The target is a lysozyme inhibitor LprI family protein from Rhizobium, possibly a single domain of it.

Target sequence: MDKSDGSNAAWGGCGQQWLKREDDKLNATWKKVFEQATGQTKTDLLAEQRLWNTYKEGSCQLYANGDWGAERAVLDYVSCRAGVIDKRITDLESYGELFKGN

Starting nanobody, numbered sequentially along the chain: QVQLQESGGGLVQAGGSLRLSCVASGRTPDIIHRVWFRQAPGKERKFVAAISPHGDFEAESVKGRFTISRDNAKNTVHLQMNSLKPEDTAVYYCHSNVDTLGSSYWGKGTQVTVSS

The two are predicted to dock like this:
């Protein structure tokens, strides 16, 4: 009998589900904030988001590179990536507030 | 430069409730989210629940029974655990990545024991 109760699969699945929820929130926030931007600000914001996405894709890889053991590779990678996404959502929301004040 | 301290663990009968707290101190403006993990004897740590300014997420095995919440004024996250089962017996750890490079912080854990 599987003593993990399927939790090893759900463990990896739970991490991916959480990251998907974070990605979905980022995308929704991005669309809302980008709609509010105009002129050169809109152009610059798009360029910034493209650079940020490249950073996100490379982020947290140090936890998954084999140097830290399997437990950290799973636990810390997911948490690290979620934090990267959360910070960007907060930053985009701040831009949205700025745009509303104009 | 962040310290996480869990509290609220203990011994409780099956069906009972406990409320765990995770207090963050130090350079806490860097804290973005808080995560609860648990580790039963002889098992790997398992995700329980996470909370950020943008929402919360609970593992399927605890959904409907556990609720994660924040008290930003006290830099504290709570895990309300209801309808506890012996399978919930574990050390519960608080975790966060708190900066732009994802520095990892872990508390020392709090023991939860659910007797039948």

All structures here, and all verdicts on whether a mutation strengthens, weakens or maintains binding, come from computation rather than measurement.

The first mutant has isoleucine in place of Asn97 in the binder's CDR3, and it ranks level with the starting design, which remains the reference. Asn97 hydrogen-bonds to target Ser79 and rests against both Ser79 and Cys80. Isoleucine cannot form that bond and keeps only the packing on Ser79, while binder Ile32 gains contact with target Gly83. The hydrogen bond appears dispensable.

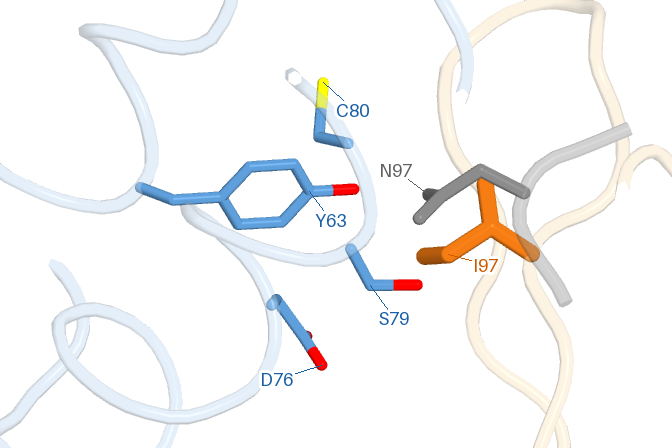
Isoleucine (orange) in place of binder Asn97 (gray), with target Tyr63, Asp76, Ser79 and Cys80 (blue). Here and below, any dashes link polar atoms that lie close in one sampled model; the text follows the consensus of the predictions, so the two can differ.

Lysine in place of Val35 in CDR1, together with serine in place of Gly102 in CDR3, gives a poorer predicted binder. In the reference, Val35 lies against target Trp18 and the Gly102 backbone hydrogen-bonds to target Tyr63. The mutant cannot be placed reliably on the target. A long, charged side chain may fit badly where valine meets the ring, but neither mutation is tested alone.

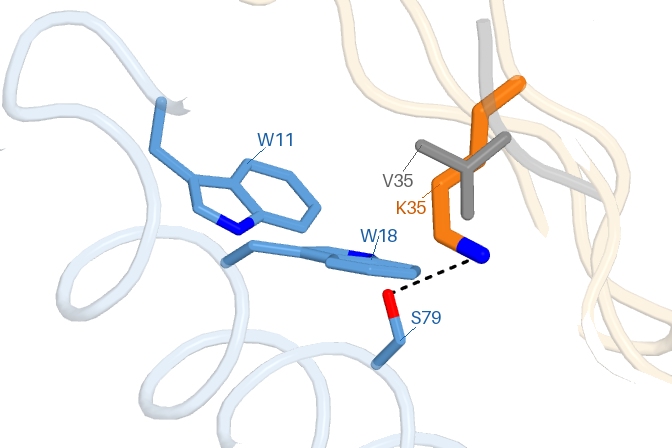
Lysine in place of binder Val35, with target Trp11, Trp18 and Ser79.

With glutamine in place of Ile32 in CDR1 and leucine in place of Phe57 in CDR2, the predicted effect is neutral. Ile32 touches target Asp86 and Lys87, whereas glutamine reaches only Asp86. Leucine keeps phenylalanine's contacts with target Gln17 and Trp18 and trades Arg21 for Cys14, so a smaller hydrophobic group seems adequate. Nearby, binder Ser52 switches its hydrogen bond from target Asp86 to Glu22.

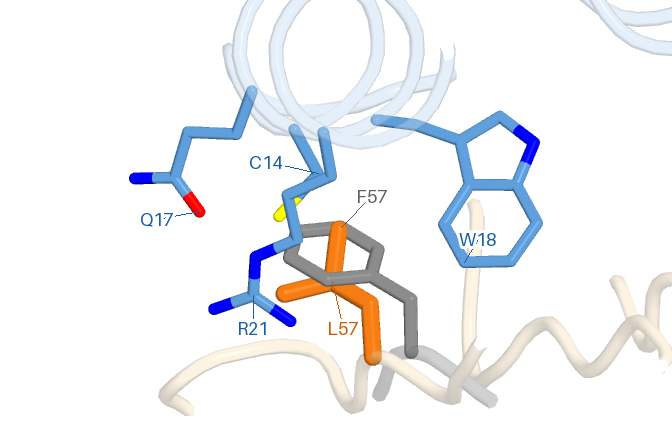
Leucine in place of binder Phe57, with target Cys14, Gln17, Trp18 and Arg21.

Glycine in place of Asp30 in CDR1 leaves the ranking about where it was. Neither residue makes a lasting contact with the target. Elsewhere, binder Phe47 gains a backbone hydrogen bond with target Ala10, while binder Arg45 loses its salt bridge to target Glu71 and binder His54 its hydrogen bond to target Glu93.

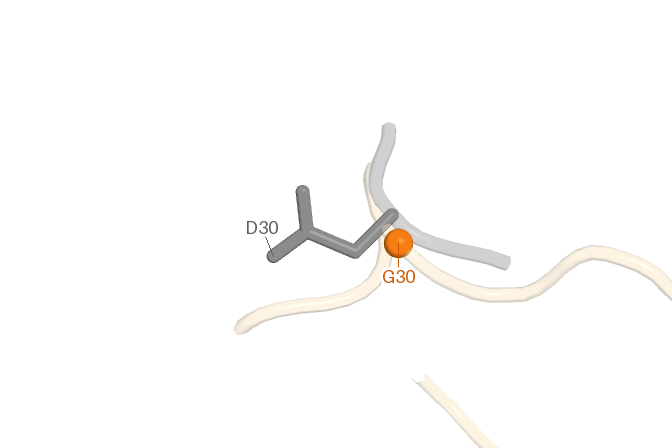
Glycine in place of binder Asp30, with no target residue near enough to show.

A mutant combining leucine in place of Phe57 with glycine in place of Asn97 comes out even with the reference. Leucine holds on to target Gln17 and Trp18 but not Arg21, and glycine only grazes Ser79, giving up asparagine's hydrogen bond and its contact with Cys80. The nanobody shifts, bringing its Val98 against target Tyr63 and Asp76, which may offset the losses.

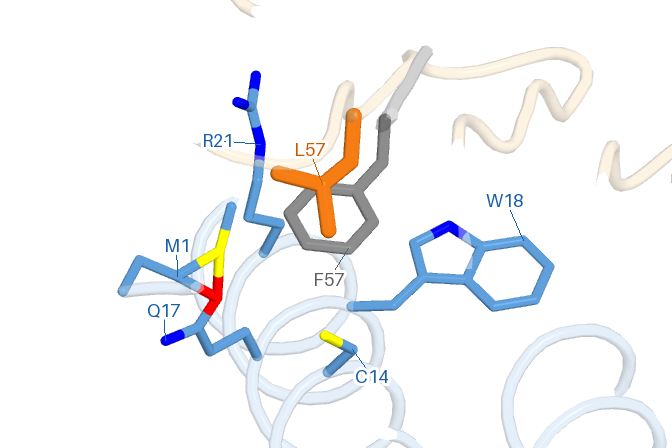
Leucine in place of binder Phe57, with target Met1, Cys14, Gln17, Trp18 and Arg21.

Glutamine in place of Ile32, now paired with tyrosine in place of Ser52 in CDR2, ranks worse. In the reference, Ser52 hydrogen-bonds to target Asp86, and Ile32 lies against Asp86 and Lys87. No dependable complex emerges for the mutant. Since Gln32 was tolerated in another pairing, a bulky ring at serine's position is the likelier cause, though that is an inference.

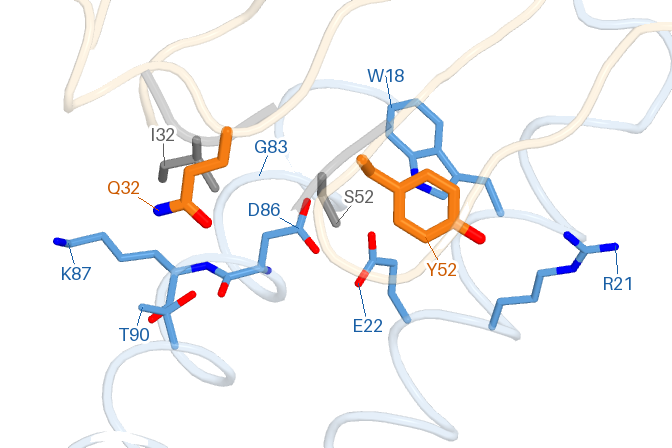
Tyrosine in place of binder Ser52 and glutamine in place of Ile32, with target residues including Trp18, Glu22, Asp86 and Lys87.

Asparagine in place of Phe57 and glutamate in place of Leu101 in CDR3 together make a far poorer predicted binder. Phe57 covers target Gln17, Trp18 and Arg21, while Leu101 has no stable partner on the target. The mutant's position is too uncertain to read contacts from. A small polar amide probably cannot supply the cover that phenylalanine or leucine gives at position 57, although the added charge at 101 may also contribute.

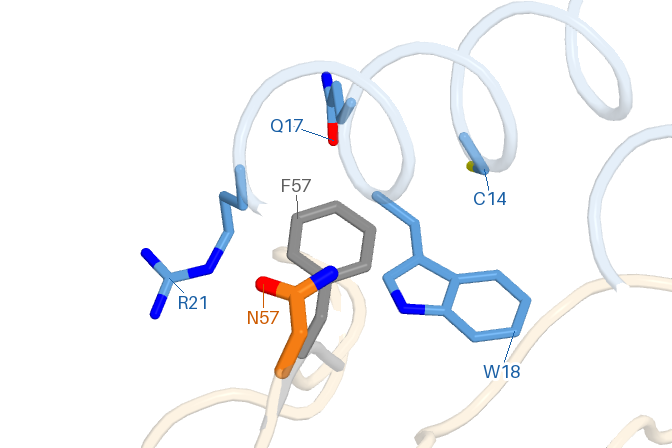
Asparagine in place of binder Phe57, with target Cys14, Gln17, Trp18 and Arg21.

Threonine in place of Gly55 in CDR2 comes out far ahead in the prediction. Glycine merely brushes target Lys25, whereas threonine hydrogen-bonds to target Trp18 and Glu22 and packs against Arg21 and Glu22. With a hydroxyl and a methyl on a short branch, it seems to supply both polar partners and packing to a stretch of helix that glycine left unused.

The surrounding loop adjusts too. Binder Ser52 gains a hydrogen bond to target Glu22, and both it and binder Pro53 settle against target Asp86, although binder His54 loses its bonds to target Lys25 and Thr90. This mutant becomes the reference, and Thr55 is carried forward.

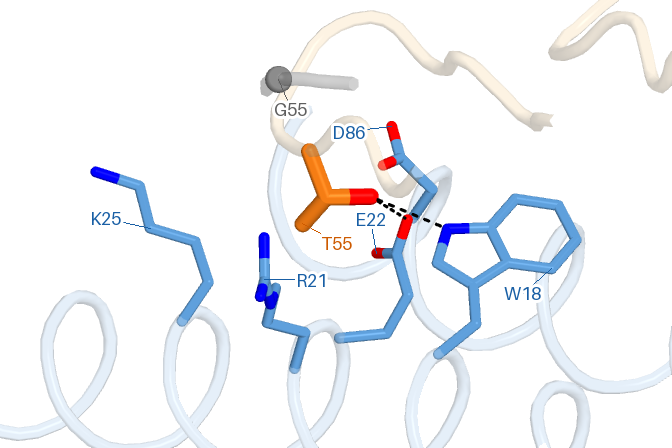
Threonine in place of binder Gly55, with target Trp18, Arg21, Glu22, Lys25 and Asp86.

Histidine in place of Asp56 in CDR2 makes no appreciable difference to predicted binding against the new reference. Both residues hydrogen-bond to target Arg21 through the backbone. That probably explains why the negative charge can go, even so close to an arginine.

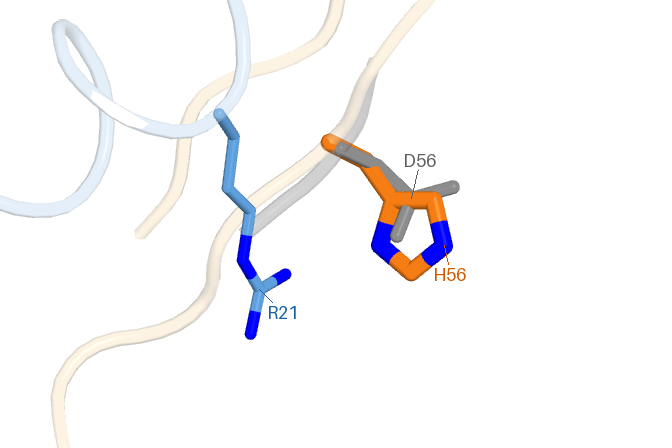
Histidine in place of binder Asp56, with target Arg21.

The mutant with methionine in place of both Phe57 and Gly102 ranks alongside the reference. Met57 touches target Cys14, Gln17, Trp18 and Arg21, just as Phe57 now does, again suggesting that hydrophobic bulk matters more than an aromatic ring. Met102 keeps the backbone hydrogen bond to target Tyr63 and adds packing on Tyr63 and Cys80, with no net benefit for the pair.

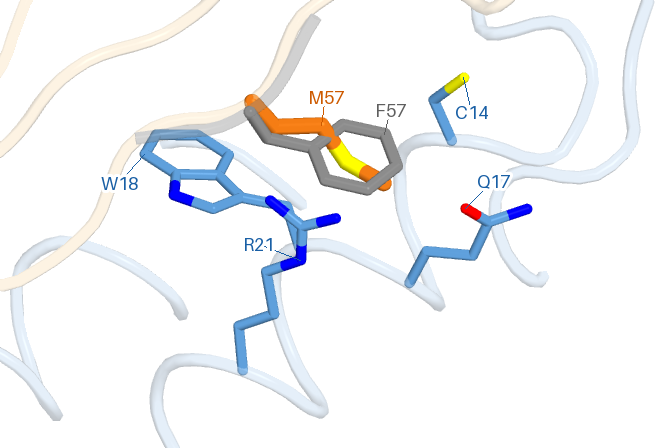
Methionine in place of binder Phe57, with target Cys14, Gln17, Trp18 and Arg21.

For proline in place of Ala50 in CDR2, the predicted effect is strongly negative. Alanine sits against target Trp18, and the mutant has no trustworthy placement. Proline restricts the backbone and lacks an amide hydrogen, so it may distort the strand leading into the CDR2 loop.

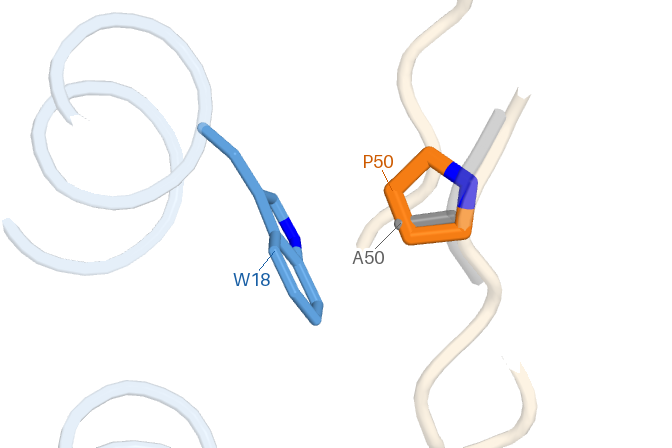
Proline in place of binder Ala50, with target Trp18.

Tyrosine in place of Ser96 in CDR3 comes out behind in the prediction. Serine scarcely reaches target Ser79, and tyrosine finds no consistent contact. Meanwhile binder Ser52 and Pro53 lose their packing on target Asp86, and binder His54 loses its backbone hydrogen bond to the same residue. The large ring may therefore disturb the seating of CDR2 indirectly.

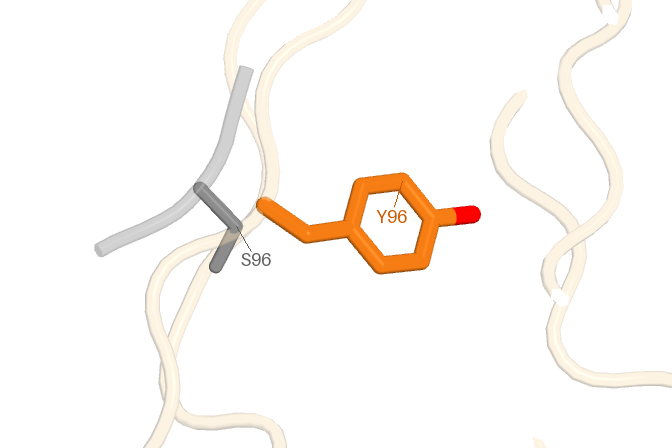
Tyrosine in place of binder Ser96, with no target residue near enough to show.

Serine in place of His33 in CDR1 is a comparable predicted binder. Histidine lies against target Trp18 and Ser79, hydrogen-bonding to both the backbone and side chain of Ser79. Serine retains only the Trp18 contact, so neither the imidazole ring nor its bonds appear essential.

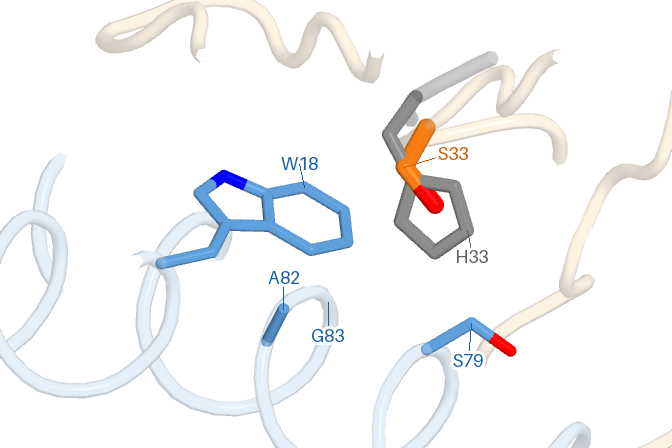
Serine in place of binder His33, with target Trp18, Ser79, Ala82 and Gly83.

With methionine in place of Ala50, the design ranks worse. Like alanine, methionine touches target Trp18, but binder Thr55 loses its hydrogen bond to that tryptophan. Target Asp86 also loses the packing from binder Ser52 and the backbone bond from binder His54. The longer side chain plausibly pushes CDR2 out of position, which, along with the proline result, suggests a site suited to a small residue with an ordinary backbone.

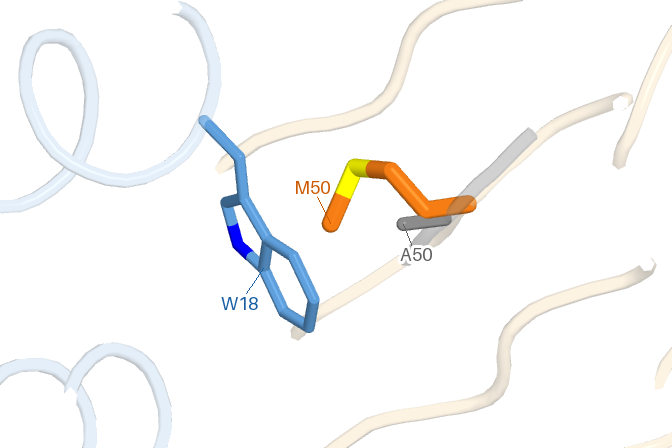
Methionine in place of binder Ala50, with target Trp18.

Leucine in place of Asp56 has a neutral predicted effect. The backbone hydrogen bond to target Arg21 survives, as it does with histidine. Acidic, aromatic and aliphatic side chains thus fare alike here, consistent with a position that works through its main chain.

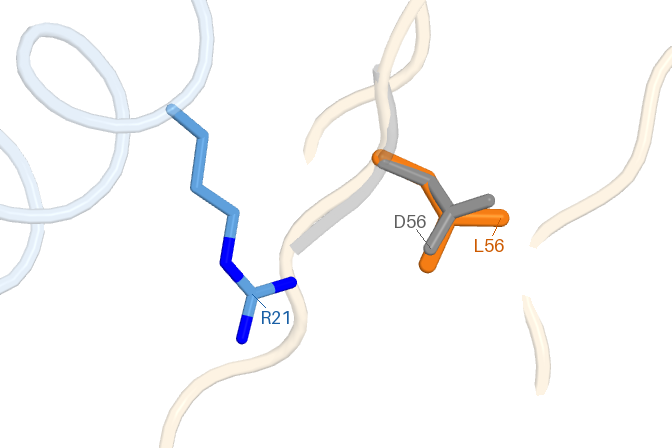
Leucine in place of binder Asp56, with target Arg21.

Tyrosine in place of His33, combined with leucine in place of His54 in CDR2, falls far behind in the prediction. In the reference, His33 engages target Trp18 and Ser79, while His54 nestles among target Lys25, Asp86, Ile89, Thr90 and Glu93 and hydrogen-bonds to both acids. The mutant yields no credible arrangement. Leucine's side chain cannot bond to those carboxylates, and tyrosine may be too large for position 33, but the two effects cannot be separated.

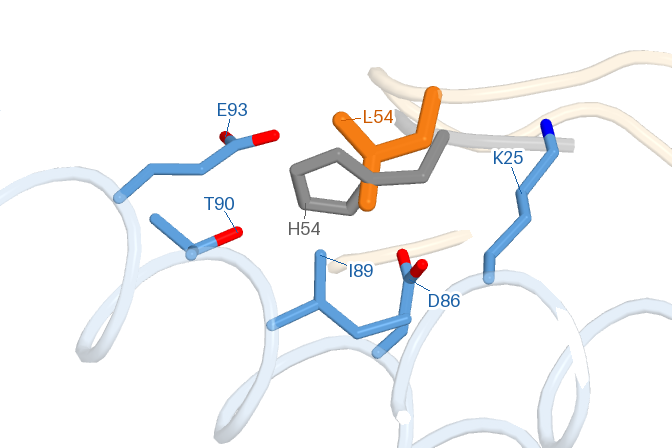
Leucine in place of binder His54, with target Lys25, Asp86, Ile89, Thr90 and Glu93.

Asparagine in place of His33, combined with phenylalanine in place of Asn97, gives a better predicted binder. Asn33 preserves the contact with target Trp18 and the hydrogen bond to the Ser79 backbone, though not histidine's other contacts with Ser79. In the reference, Asn97 hydrogen-bonds to target Tyr63 and touches Ser79 and Cys80. Phenylalanine gives up the bond and spreads across Tyr63, Asp76, Ser79 and Cys80.

Binder Asp99 also gains a salt bridge to target Lys87, and the backbone of binder Gly102 exchanges target Tyr63 for Arg72. Because isoleucine and glycine at 97 brought no gain in earlier mutants, the broad aromatic face is a plausible explanation, but neither mutation is isolated. Both join Thr55 in the new reference.

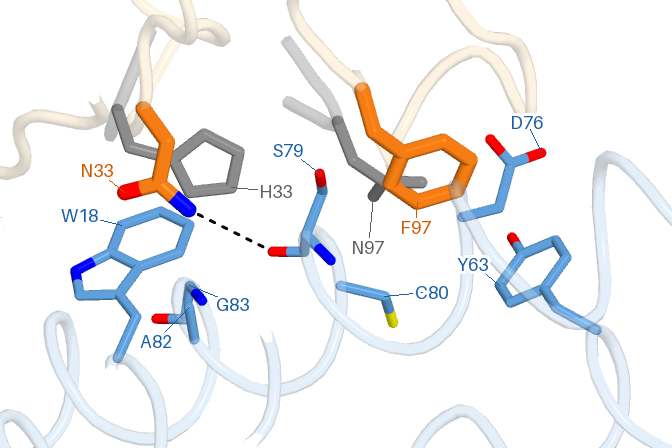
Phenylalanine in place of binder Asn97 and asparagine in place of His33, with target residues including Trp18, Tyr63, Asp76, Ser79 and Cys80.

For tyrosine in place of Ile32 with aspartate in place of Val98 in CDR3, the predicted effect is negative. Tyrosine touches target Lys87 as isoleucine does, and position 98 has no persistent target contact with either side chain. Binder Gly102 loses its backbone bond to target Arg72, but the contacts otherwise do little to explain the decline.

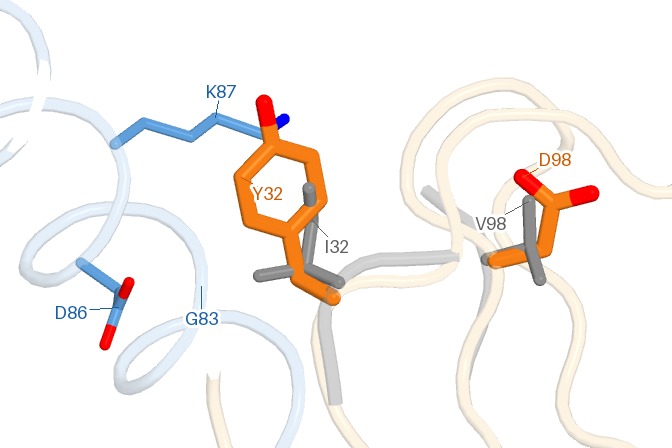
Tyrosine in place of binder Ile32 and aspartate in place of Val98, with target Gly83, Asp86 and Lys87.

Arginine in place of Pro53 and tyrosine in place of Glu58, both in CDR2, leave the ranking essentially unchanged. Proline's packing on target Asp86 gives way to a backbone hydrogen bond, with no salt bridge despite the opposite charges. Neither residue at 58 engages the target steadily, and the reference is kept.

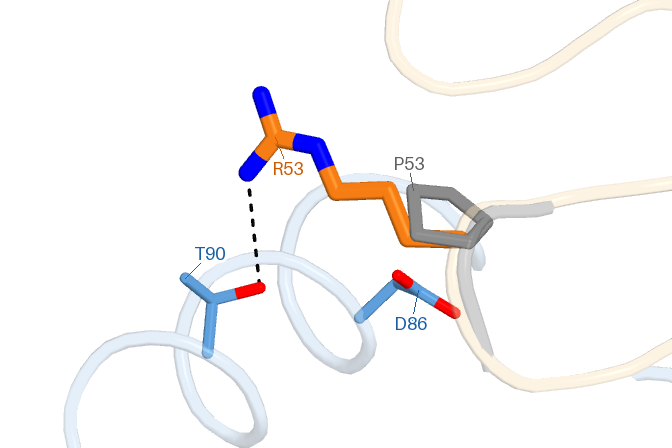
Arginine in place of binder Pro53, with target Asp86 and Thr90.

The best design overall carries asparagine in place of His33, threonine in place of Gly55 and phenylalanine in place of Asn97. It is a far better predicted binder than the starting nanobody, and its interface is modelled with confidence.

Final sequence: QVQLQESGGGLVQAGGSLRLSCVASGRTPDIINRVWFRQAPGKERKFVAAISPHTDFEAESVKGRFTISRDNAKNTVHLQMNSLKPEDTAVYYCHSFVDTLGSSYWGKGTQVTVSS

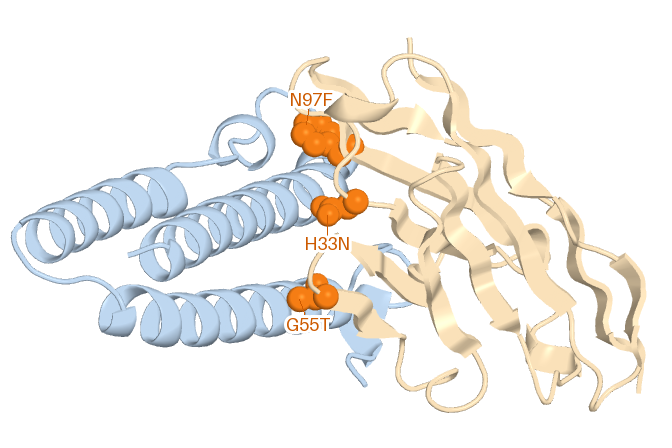
The whole final complex, with the target in pale blue, the binder in pale orange and the mutated side chains Asn33, Thr55 and Phe97 as orange spheres.

The predictions favor a binder that surrounds target Trp18 and fits CDR2 between the helical stretches bearing target Glu22 and Asp86. The clearest preference is for threonine at binder position 55, where a short hydroxyl-bearing side chain bonds to target Trp18 and Glu22. Binder Ser52 and His54 supply hydrogen bonds to the target's acidic residues and look worth keeping, although they were only changed in double mutants. Position 57 appears to need a hydrophobic side chain, with leucine or methionine tolerated for phenylalanine, and position 50 does best with alanine.

Around target Ser79, the favored combination is a compact polar residue at binder position 33 and an aromatic one at 97. Binder His95, Asp99 and Ser104 add polar links to target Ser79, Lys87 and Asp76, respectively, while binder Val35, Phe37, Phe47 and Trp106 provide hydrophobic cover around target Trp11, Trp18 and Leu75. These supporting roles rest mainly on the modelled structure. Binder positions 30, 53, 56 and 58 accept the substitutions tried without improving.

The predictions argue against proline or a long side chain at binder position 50, and against a large ring at 96. With less certainty, since the evidence comes from paired mutations, they also disfavor a charge at 35 or 98, a small polar residue at 57, a nonpolar one at 54, and tyrosine at 32, 33 or 52.